# Mutations in a minibinder against FlgN

The target was the flagellar export chaperone FlgN from Alteromonadaceae.

Target sequence: MSDMRDALNQQQQQLKQLSLVLENELALISARNADALMKLLEDKESLLNDIAEQDRLIARLYPAQEDKHAFEDDIQLIDKLLEECRYRTDINQKAVEQGQLRLAHLRNMIVESRAKESMTYDKTGQTHSGNKGKGISA

Starting binder sequence: MSREEKLEFIFYFLKFLSDIEKVSLKRSRYSLIFKNDGDLDEIEREYAEVLEKFNKSKEKFIKELS

Structure prediction before any mutation:
Amino acid sequence: MSDMRDALNQQQQQLKQLSLVLENELALISARNADALMKLLEDKESLLNDIAEQDRLIARLYPAQEDKHAFEDDIQLIDKLLEECRYRTDINQKAVEQGQLRLAHLRNMIVESRAKESMTYDKTGQTHSGNKGKGISA
Amino acid sequence: MSREEKLEFIFYFLKFLSDIEKVSLKRSRYSLIFKNDGDLDEIEREYAEVLEKFNKSKEKFIKELS
């Protein structure tokens, strides 16, 4: 019982931390803060690996418990945290999709700008020819 | 690499990581119940698939930063 309660308490702490990471992720996505998002990716990856190990520990301990009703409050809290984390994950996924669309639009604008610069440069005919040597322009 | 190029890979990476999050949360729920092996095997198979995509995305991301 003590080992099982400790395992459930650890899972609760991990899910609380994940919820905070997800909340921070949304803010960083909105701010387009690339450096902070790279750090957050490392933290989230580490946390998800820890959660996977915790899930496996709980799966080994829980079936052997004689009094599973002793953990009903712990499990209810975990269910609440899981639902909270899923909700934040869904919101963040939509925010990422919106960010991807914005980046695609900016990419198209850059391509159009470079095409206009090349056309303008070609019209003047200047620096292309290295010119001196000959050039239509000089 | 430009800021926009970094963000493009980061958002691509976050998308795969979001899939891992969803499977992880499902597994956490199933860890608290005794289910038949078919359901757990399906969840673990799904996790392995999204984890593989995540790792490939990370390798691509690291390559583009260098």

All structures and effects on binding described here were predicted by computation, not measured.

Step 1. Mutating leucine 17 to alanine and lysine 22 to glutamine in the binder's first helix was predicted to be neutral. Ala17 hardly reached target Leu41 and Lys44, against which leucine had packed. Gln22 replaced a salt bridge to target Asp90 with a hydrogen bond and removed a positive charge near target Arg86, so the effects may have offset each other. The starting design remained the template.

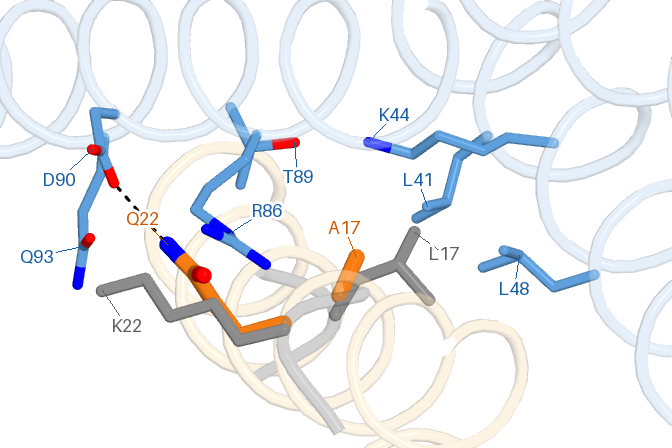
Positions 17 and 22 near target Leu41, Lys44, Arg86 and Asp90, with old side chains gray, new ones orange and target residues blue. Each close-up shows one of several predicted models, with close polar atoms joined by dashes; some don't hold up in repeat predictions, and the text doesn't count them.

Step 2. Phenylalanine 11 to leucine, with leucine 14 to lysine, gave a large predicted loss. Leu11 kept target Val96, Gly99 and Gln100 but lost Ile29 and Leu103. Lys14 formed a salt bridge with target Glu25, yet also lost Ile29 and lay near the target's positive Lys44. A charge amid target Leu41 and Val96 was probably costly. Neither mutation was kept.

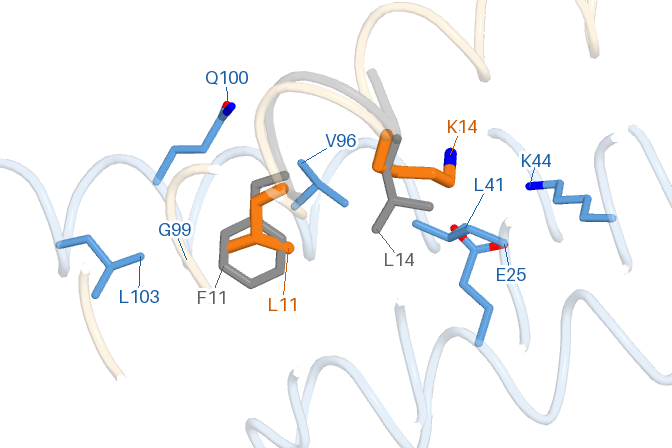
Leu11 and Lys14 with target Glu25, Leu41, Lys44 and Val96.

Step 3. With leucine 25 to arginine and isoleucine 33 to asparagine, computed binding went up. Arg25 still packed against target Leu82 and Arg86, presumably through its aliphatic stem, but left Cys85. In the binder's loop, Asn33 met target Tyr62, whereas isoleucine had lacked a steady partner. Binder Lys15 also engaged target Val96 and Gln100. Neither mutation could be credited alone, and the pair became the template.

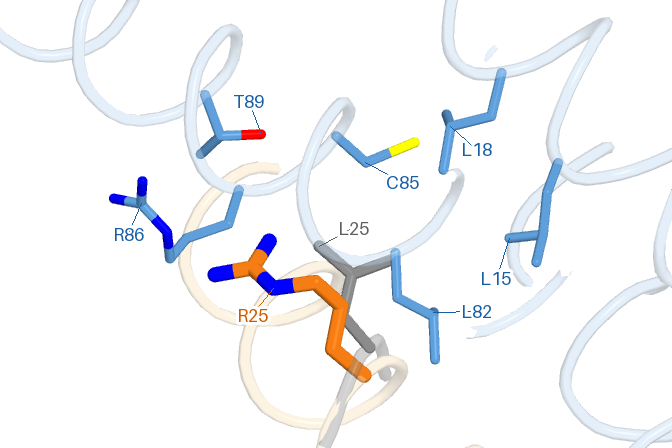
Leucine 25 to arginine, beside target Leu82, Cys85 and Arg86.

Step 4. Arginine 3 to methionine and leucine 7 to tyrosine left computed binding about level. Met3 gave up a hydrogen bond to the backbone of target Arg32, while Tyr7 bonded to the backbone from Arg32 to Ala34 and reached Leu103. One residue may have compensated for the other at this end of the helix. The template was unchanged.

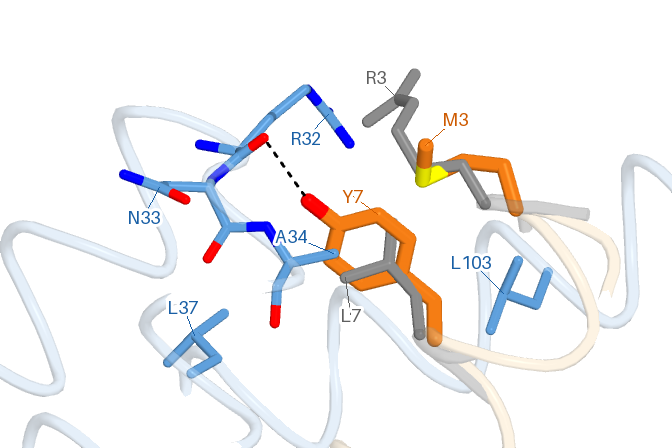
Met3 and Tyr7 with target Arg32, Asn33, Ala34 and Leu103.

Step 5. Aspartate 19 to leucine and serine 31 to glutamine were predicted to be strongly deleterious, and were discarded. The variant could not be placed reliably on the target. Asp19 had only grazed target Gln93, but Ser31 had sat against target Ile58 and Ala59, bonded to the backbone of Asp55. Glutamine may have been too long for that space.

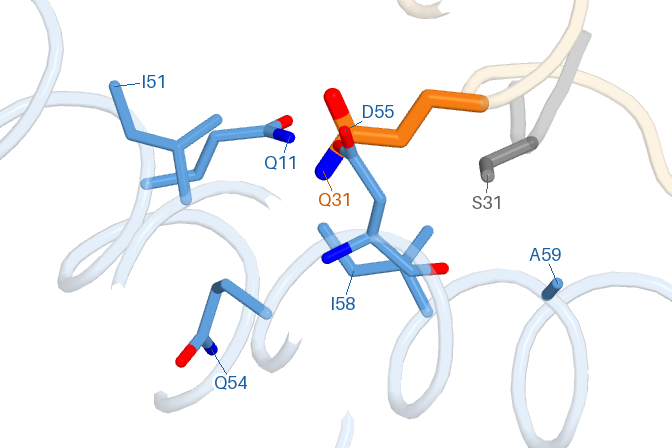
Serine 31 to glutamine, superposed on the template's pose near target Asp55, Ile58 and Ala59.

Step 6. Lysine 15 to phenylalanine, with arginine 25 back to leucine, brought a large predicted loss. The binder shifted, and neither residue held a steady contact. Lys15 had packed against target Val96 and donated a hydrogen bond to Gln100, which phenylalanine cannot do. Since Leu25 had packed in the starting design, Phe15 was the likelier cause. The template stood.

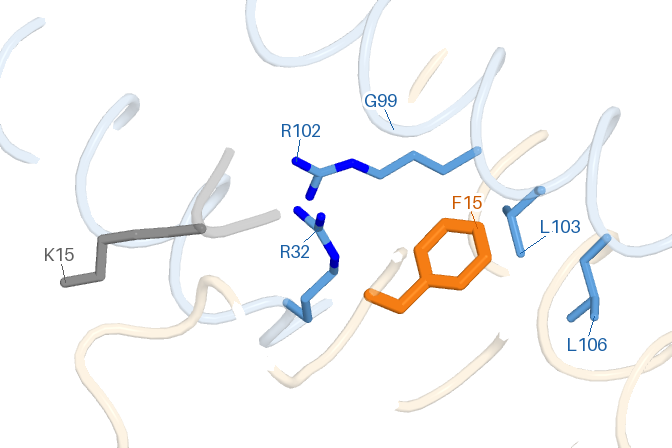
Lysine 15 to phenylalanine near target Arg32, Leu103 and Leu106, with the old binder superposed on the new pose.

Step 7. Phenylalanine 11 to leucine, now with serine 24 to glutamine, produced a predicted gain. Leu11 retained target Ile29, Val96, Gly99 and Gln100, losing only Leu103. Serine had scarcely reached the target, whereas the longer Gln24 packed against its Ile51 and Ala52 and hydrogen-bonded to Asp55. Both mutations entered the template. The tolerance of Leu11 here pointed to Lys14 as the main liability in step 2.

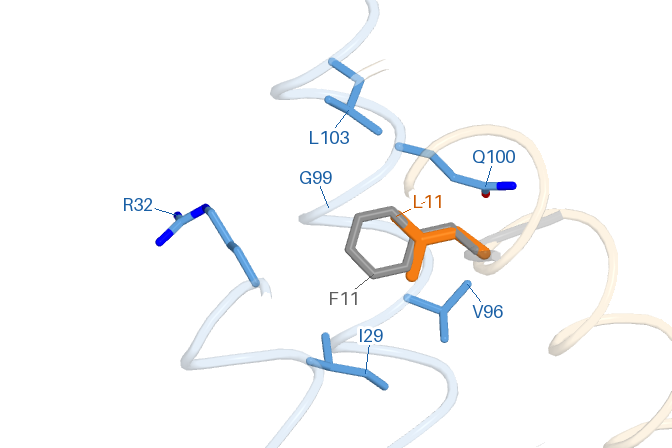
Phenylalanine 11 to leucine, among target Ile29, Val96, Gly99, Gln100 and Leu103.

Step 8. Computed binding fell sharply with phenylalanine 13 to histidine and phenylalanine 34 to leucine. The rings had rested on target Leu41 and on Ile75 and Asp79, respectively. In a shifted pose, His13 met target Thr89 and Leu34 met Ile110 instead. These widely separated aromatic residues may have helped hold the helix in register, and both were retained.

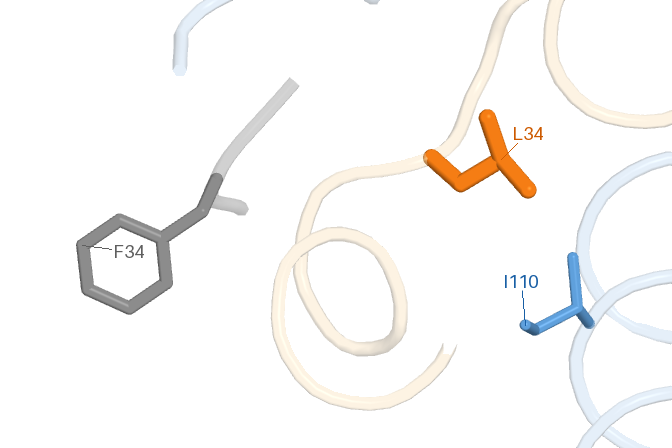
Phenylalanine 34 to leucine beside target Ile110, with the old binder superposed on the new pose.

Step 9. Glutamate 21 to threonine and arginine 25 to leucine together caused a large predicted loss. The shorter Thr21 kept target Leu48 and Thr89 as neighbors but lost Leu18 and the hydrogen bond to Thr89. Leu25 regained target Cys85, while binder Arg29 lost its salt bridge to target Asp79. The lost polar contacts plausibly outweighed the added packing. The template was kept.

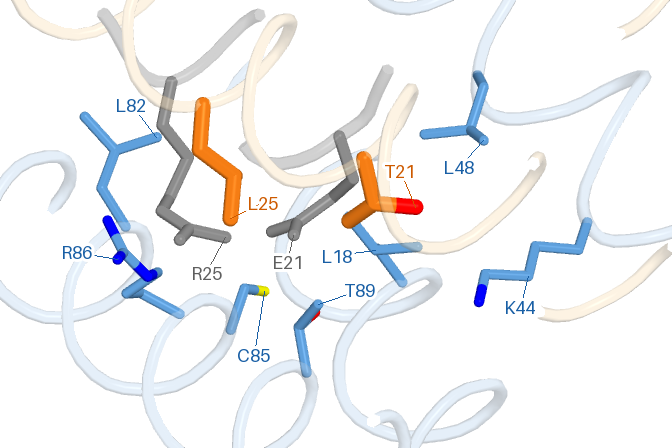
Thr21 and Leu25 with target Leu18, Leu48, Cys85 and Thr89.

Step 10. Isoleucine 10 to leucine, with phenylalanine 13 to tryptophan, was predicted to be deleterious and was not adopted. Leu10 touched the same target residues as before, Ala34, Leu37, Met38 and Leu41, and Trp13 stayed on Leu41. These contacts did not explain the loss, although binder Arg3, Lys15 and Leu17 each lost an interaction, suggesting an altered fit.

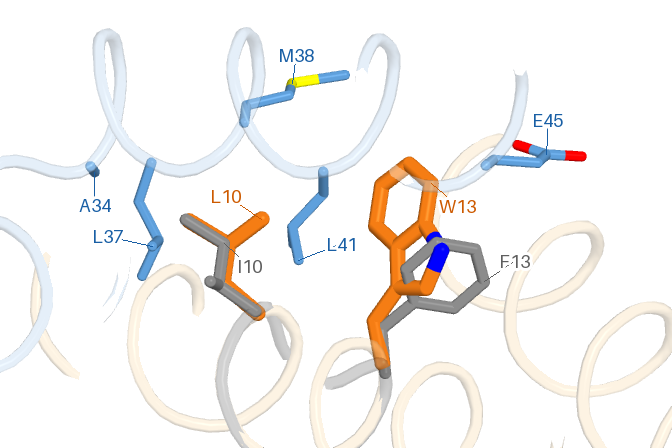
Leu10 and Trp13 against target Ala34, Leu37, Met38 and Leu41.

Step 11. Serine 18 to glycine and arginine 29 to histidine lowered computed binding greatly. Gly18 had no side chain to pack against target Gln93, and glycine also tends to destabilize helices. His29, shorter and mostly uncharged, gave up arginine's salt bridge to target Asp79 and barely reached Leu82. Either could have contributed, and neither was carried forward.

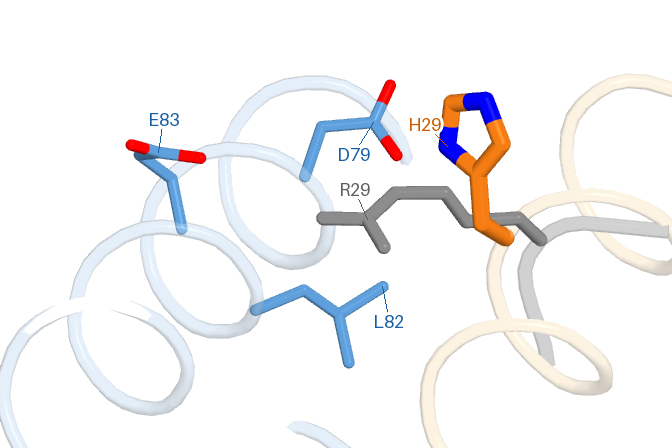
Arginine 29 to histidine, facing target Asp79, Leu82 and Glu83.

Step 12. Isoleucine 10 to asparagine, with glutamate 21 to lysine, gave a large predicted loss and no dependable pose. Asparagine put a polar amide where isoleucine had filled the nonpolar patch around target Leu37 and Met38. Lysine reversed the charge of a residue that had hydrogen-bonded to target Thr89. Both probably mismatched their sites, and the template stayed.

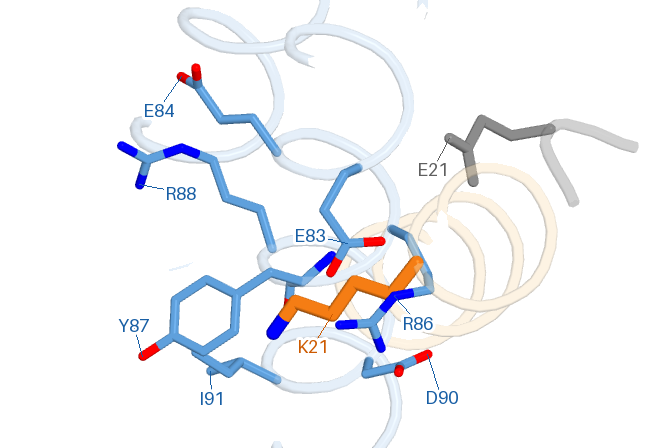
Glutamate 21 to lysine, superposed on the template's pose, with target Glu83, Arg86 and Asp90.

Step 13. Glutamate 4 to arginine and serine 28 to glycine were predicted to be highly deleterious, and were dropped. Glu4 had packed against target Leu103, and Ser28 against Leu82. The binder now lay differently, with Arg4 paired to target Asp55 and Gly28 just brushing Leu103. The new salt bridge apparently did not compensate for the original arrangement.

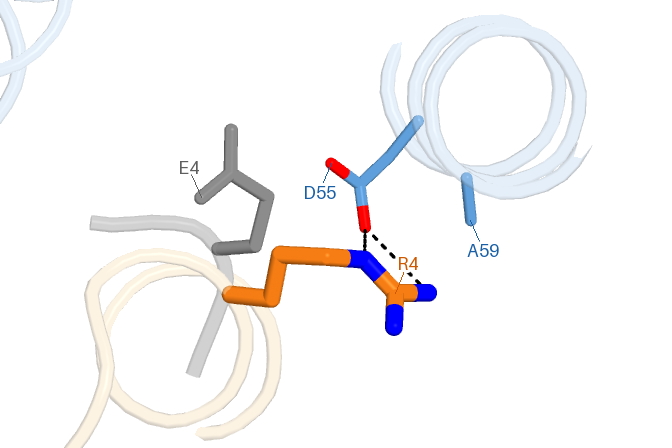
Glutamate 4 to arginine by target Asp55 and Ala59, with the old binder superposed on the new pose.

Step 14. With lysine 15 to glutamate and arginine 29 to threonine, computed binding went far down and the placement became uncertain. Lys15 had lain along target Val96 and Gln100, and Arg29 had paired with target Asp79. The result agreed with steps 6 and 11 in favoring long basic residues here, though neither position was tested alone. The template was retained.

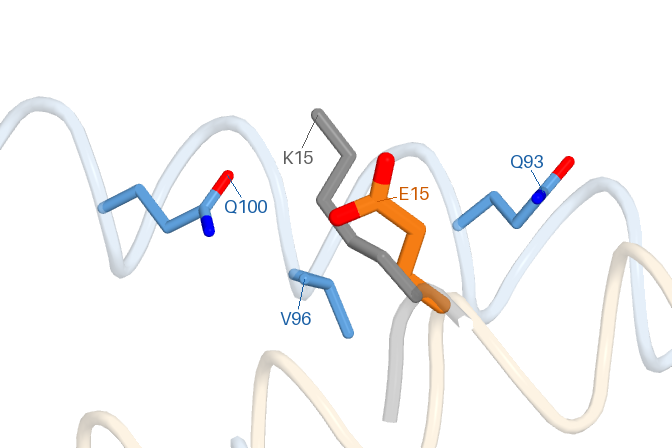
Lysine 15 to glutamate, superposed on the template's pose near target Gln93, Val96 and Gln100.

Step 15. Glutamine 24 to methionine, with phenylalanine 34 to valine, led to a predicted loss. Met24 kept target Ile51 but lost Ala52 and the hydrogen bond to Asp55, and the smaller Val34 no longer reached target Ile75. New salt bridges from binder Arg29 to target Glu83 and binder Lys35 to target Asp79 seemingly fell short of compensating. The pair was set aside.

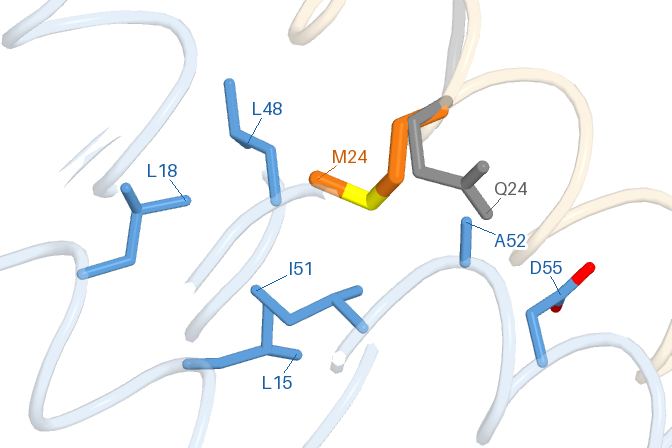
Glutamine 24 to methionine, near target Ile51, Ala52 and Asp55.

Step 16. Glutamate 8 to phenylalanine and phenylalanine 54 to lysine gave a large predicted loss and were not kept. Phe8 packed against target Gln100, Leu103 and Arg107 but forfeited the salt bridge to Arg107. In the second helix, Lys54 added a salt bridge to target Glu45. Losing the Glu8 charge pair, or the ring's possible support of the binder's fold, may have mattered more.

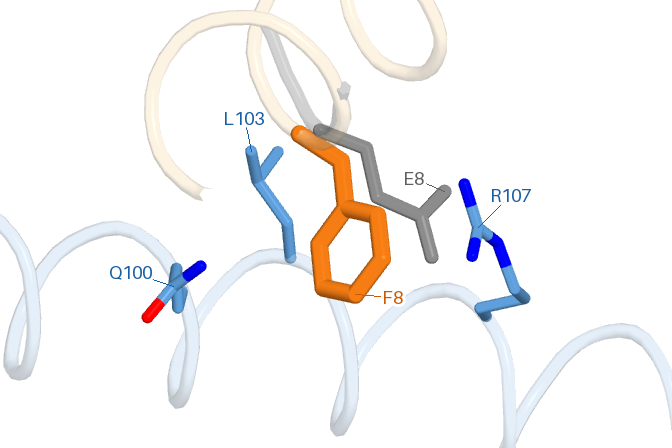
Glutamate 8 to phenylalanine, beside target Gln100, Leu103 and Arg107.

The best design was the template from step 7, carrying Leu11, Gln24, Arg25 and Asn33. Its modelled interface was confident, and its predicted binding far exceeded that of the starting design.

Final sequence: MSREEKLEFILYFLKFLSDIEKVQRKRSRYSLNFKNDGDLDEIEREYAEVLEKFNKSKEKFIKELS

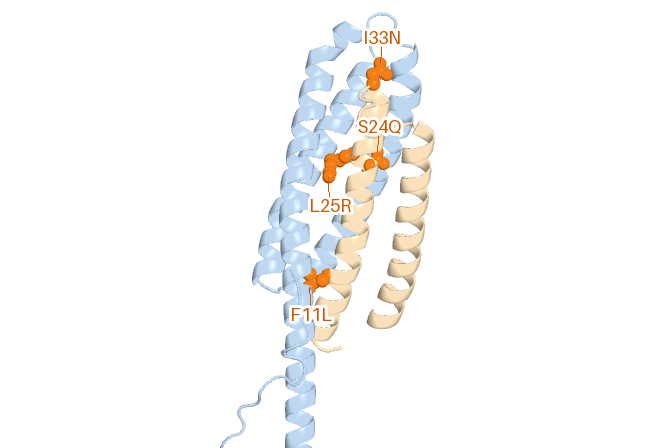
The final complex, with the target pale blue, the binder pale orange and the mutated side chains as orange spheres.

The predictions favored a long binder helix with nonpolar Ile10, Leu11, Phe13 and Leu14 covering target Ile29, Leu37, Met38, Leu41 and Val96. At its far end, binder Leu32 and Phe34 covered target Ile75 and its neighbors, with Asn33 against target Tyr62.

Along that helix, they favored long polar side chains matched to target partners: Glu8 with Arg107, Lys15 with Gln100, Glu21 with Thr89, Gln24 with Asp55, Arg25 along Leu82, and Arg29 with Asp79. Small serines suited binder positions 18, 28 and 31, while positions 3, 7, 17 and 22 tolerated the substitutions tried.

They disfavored polar or charged residues in the nonpolar patch, glycine within the helix, a smaller side chain at position 34, and removal or reversal of the charges at positions 4, 8, 15, 21 and 29. Because mutations came in pairs, these single-position preferences remained inferences.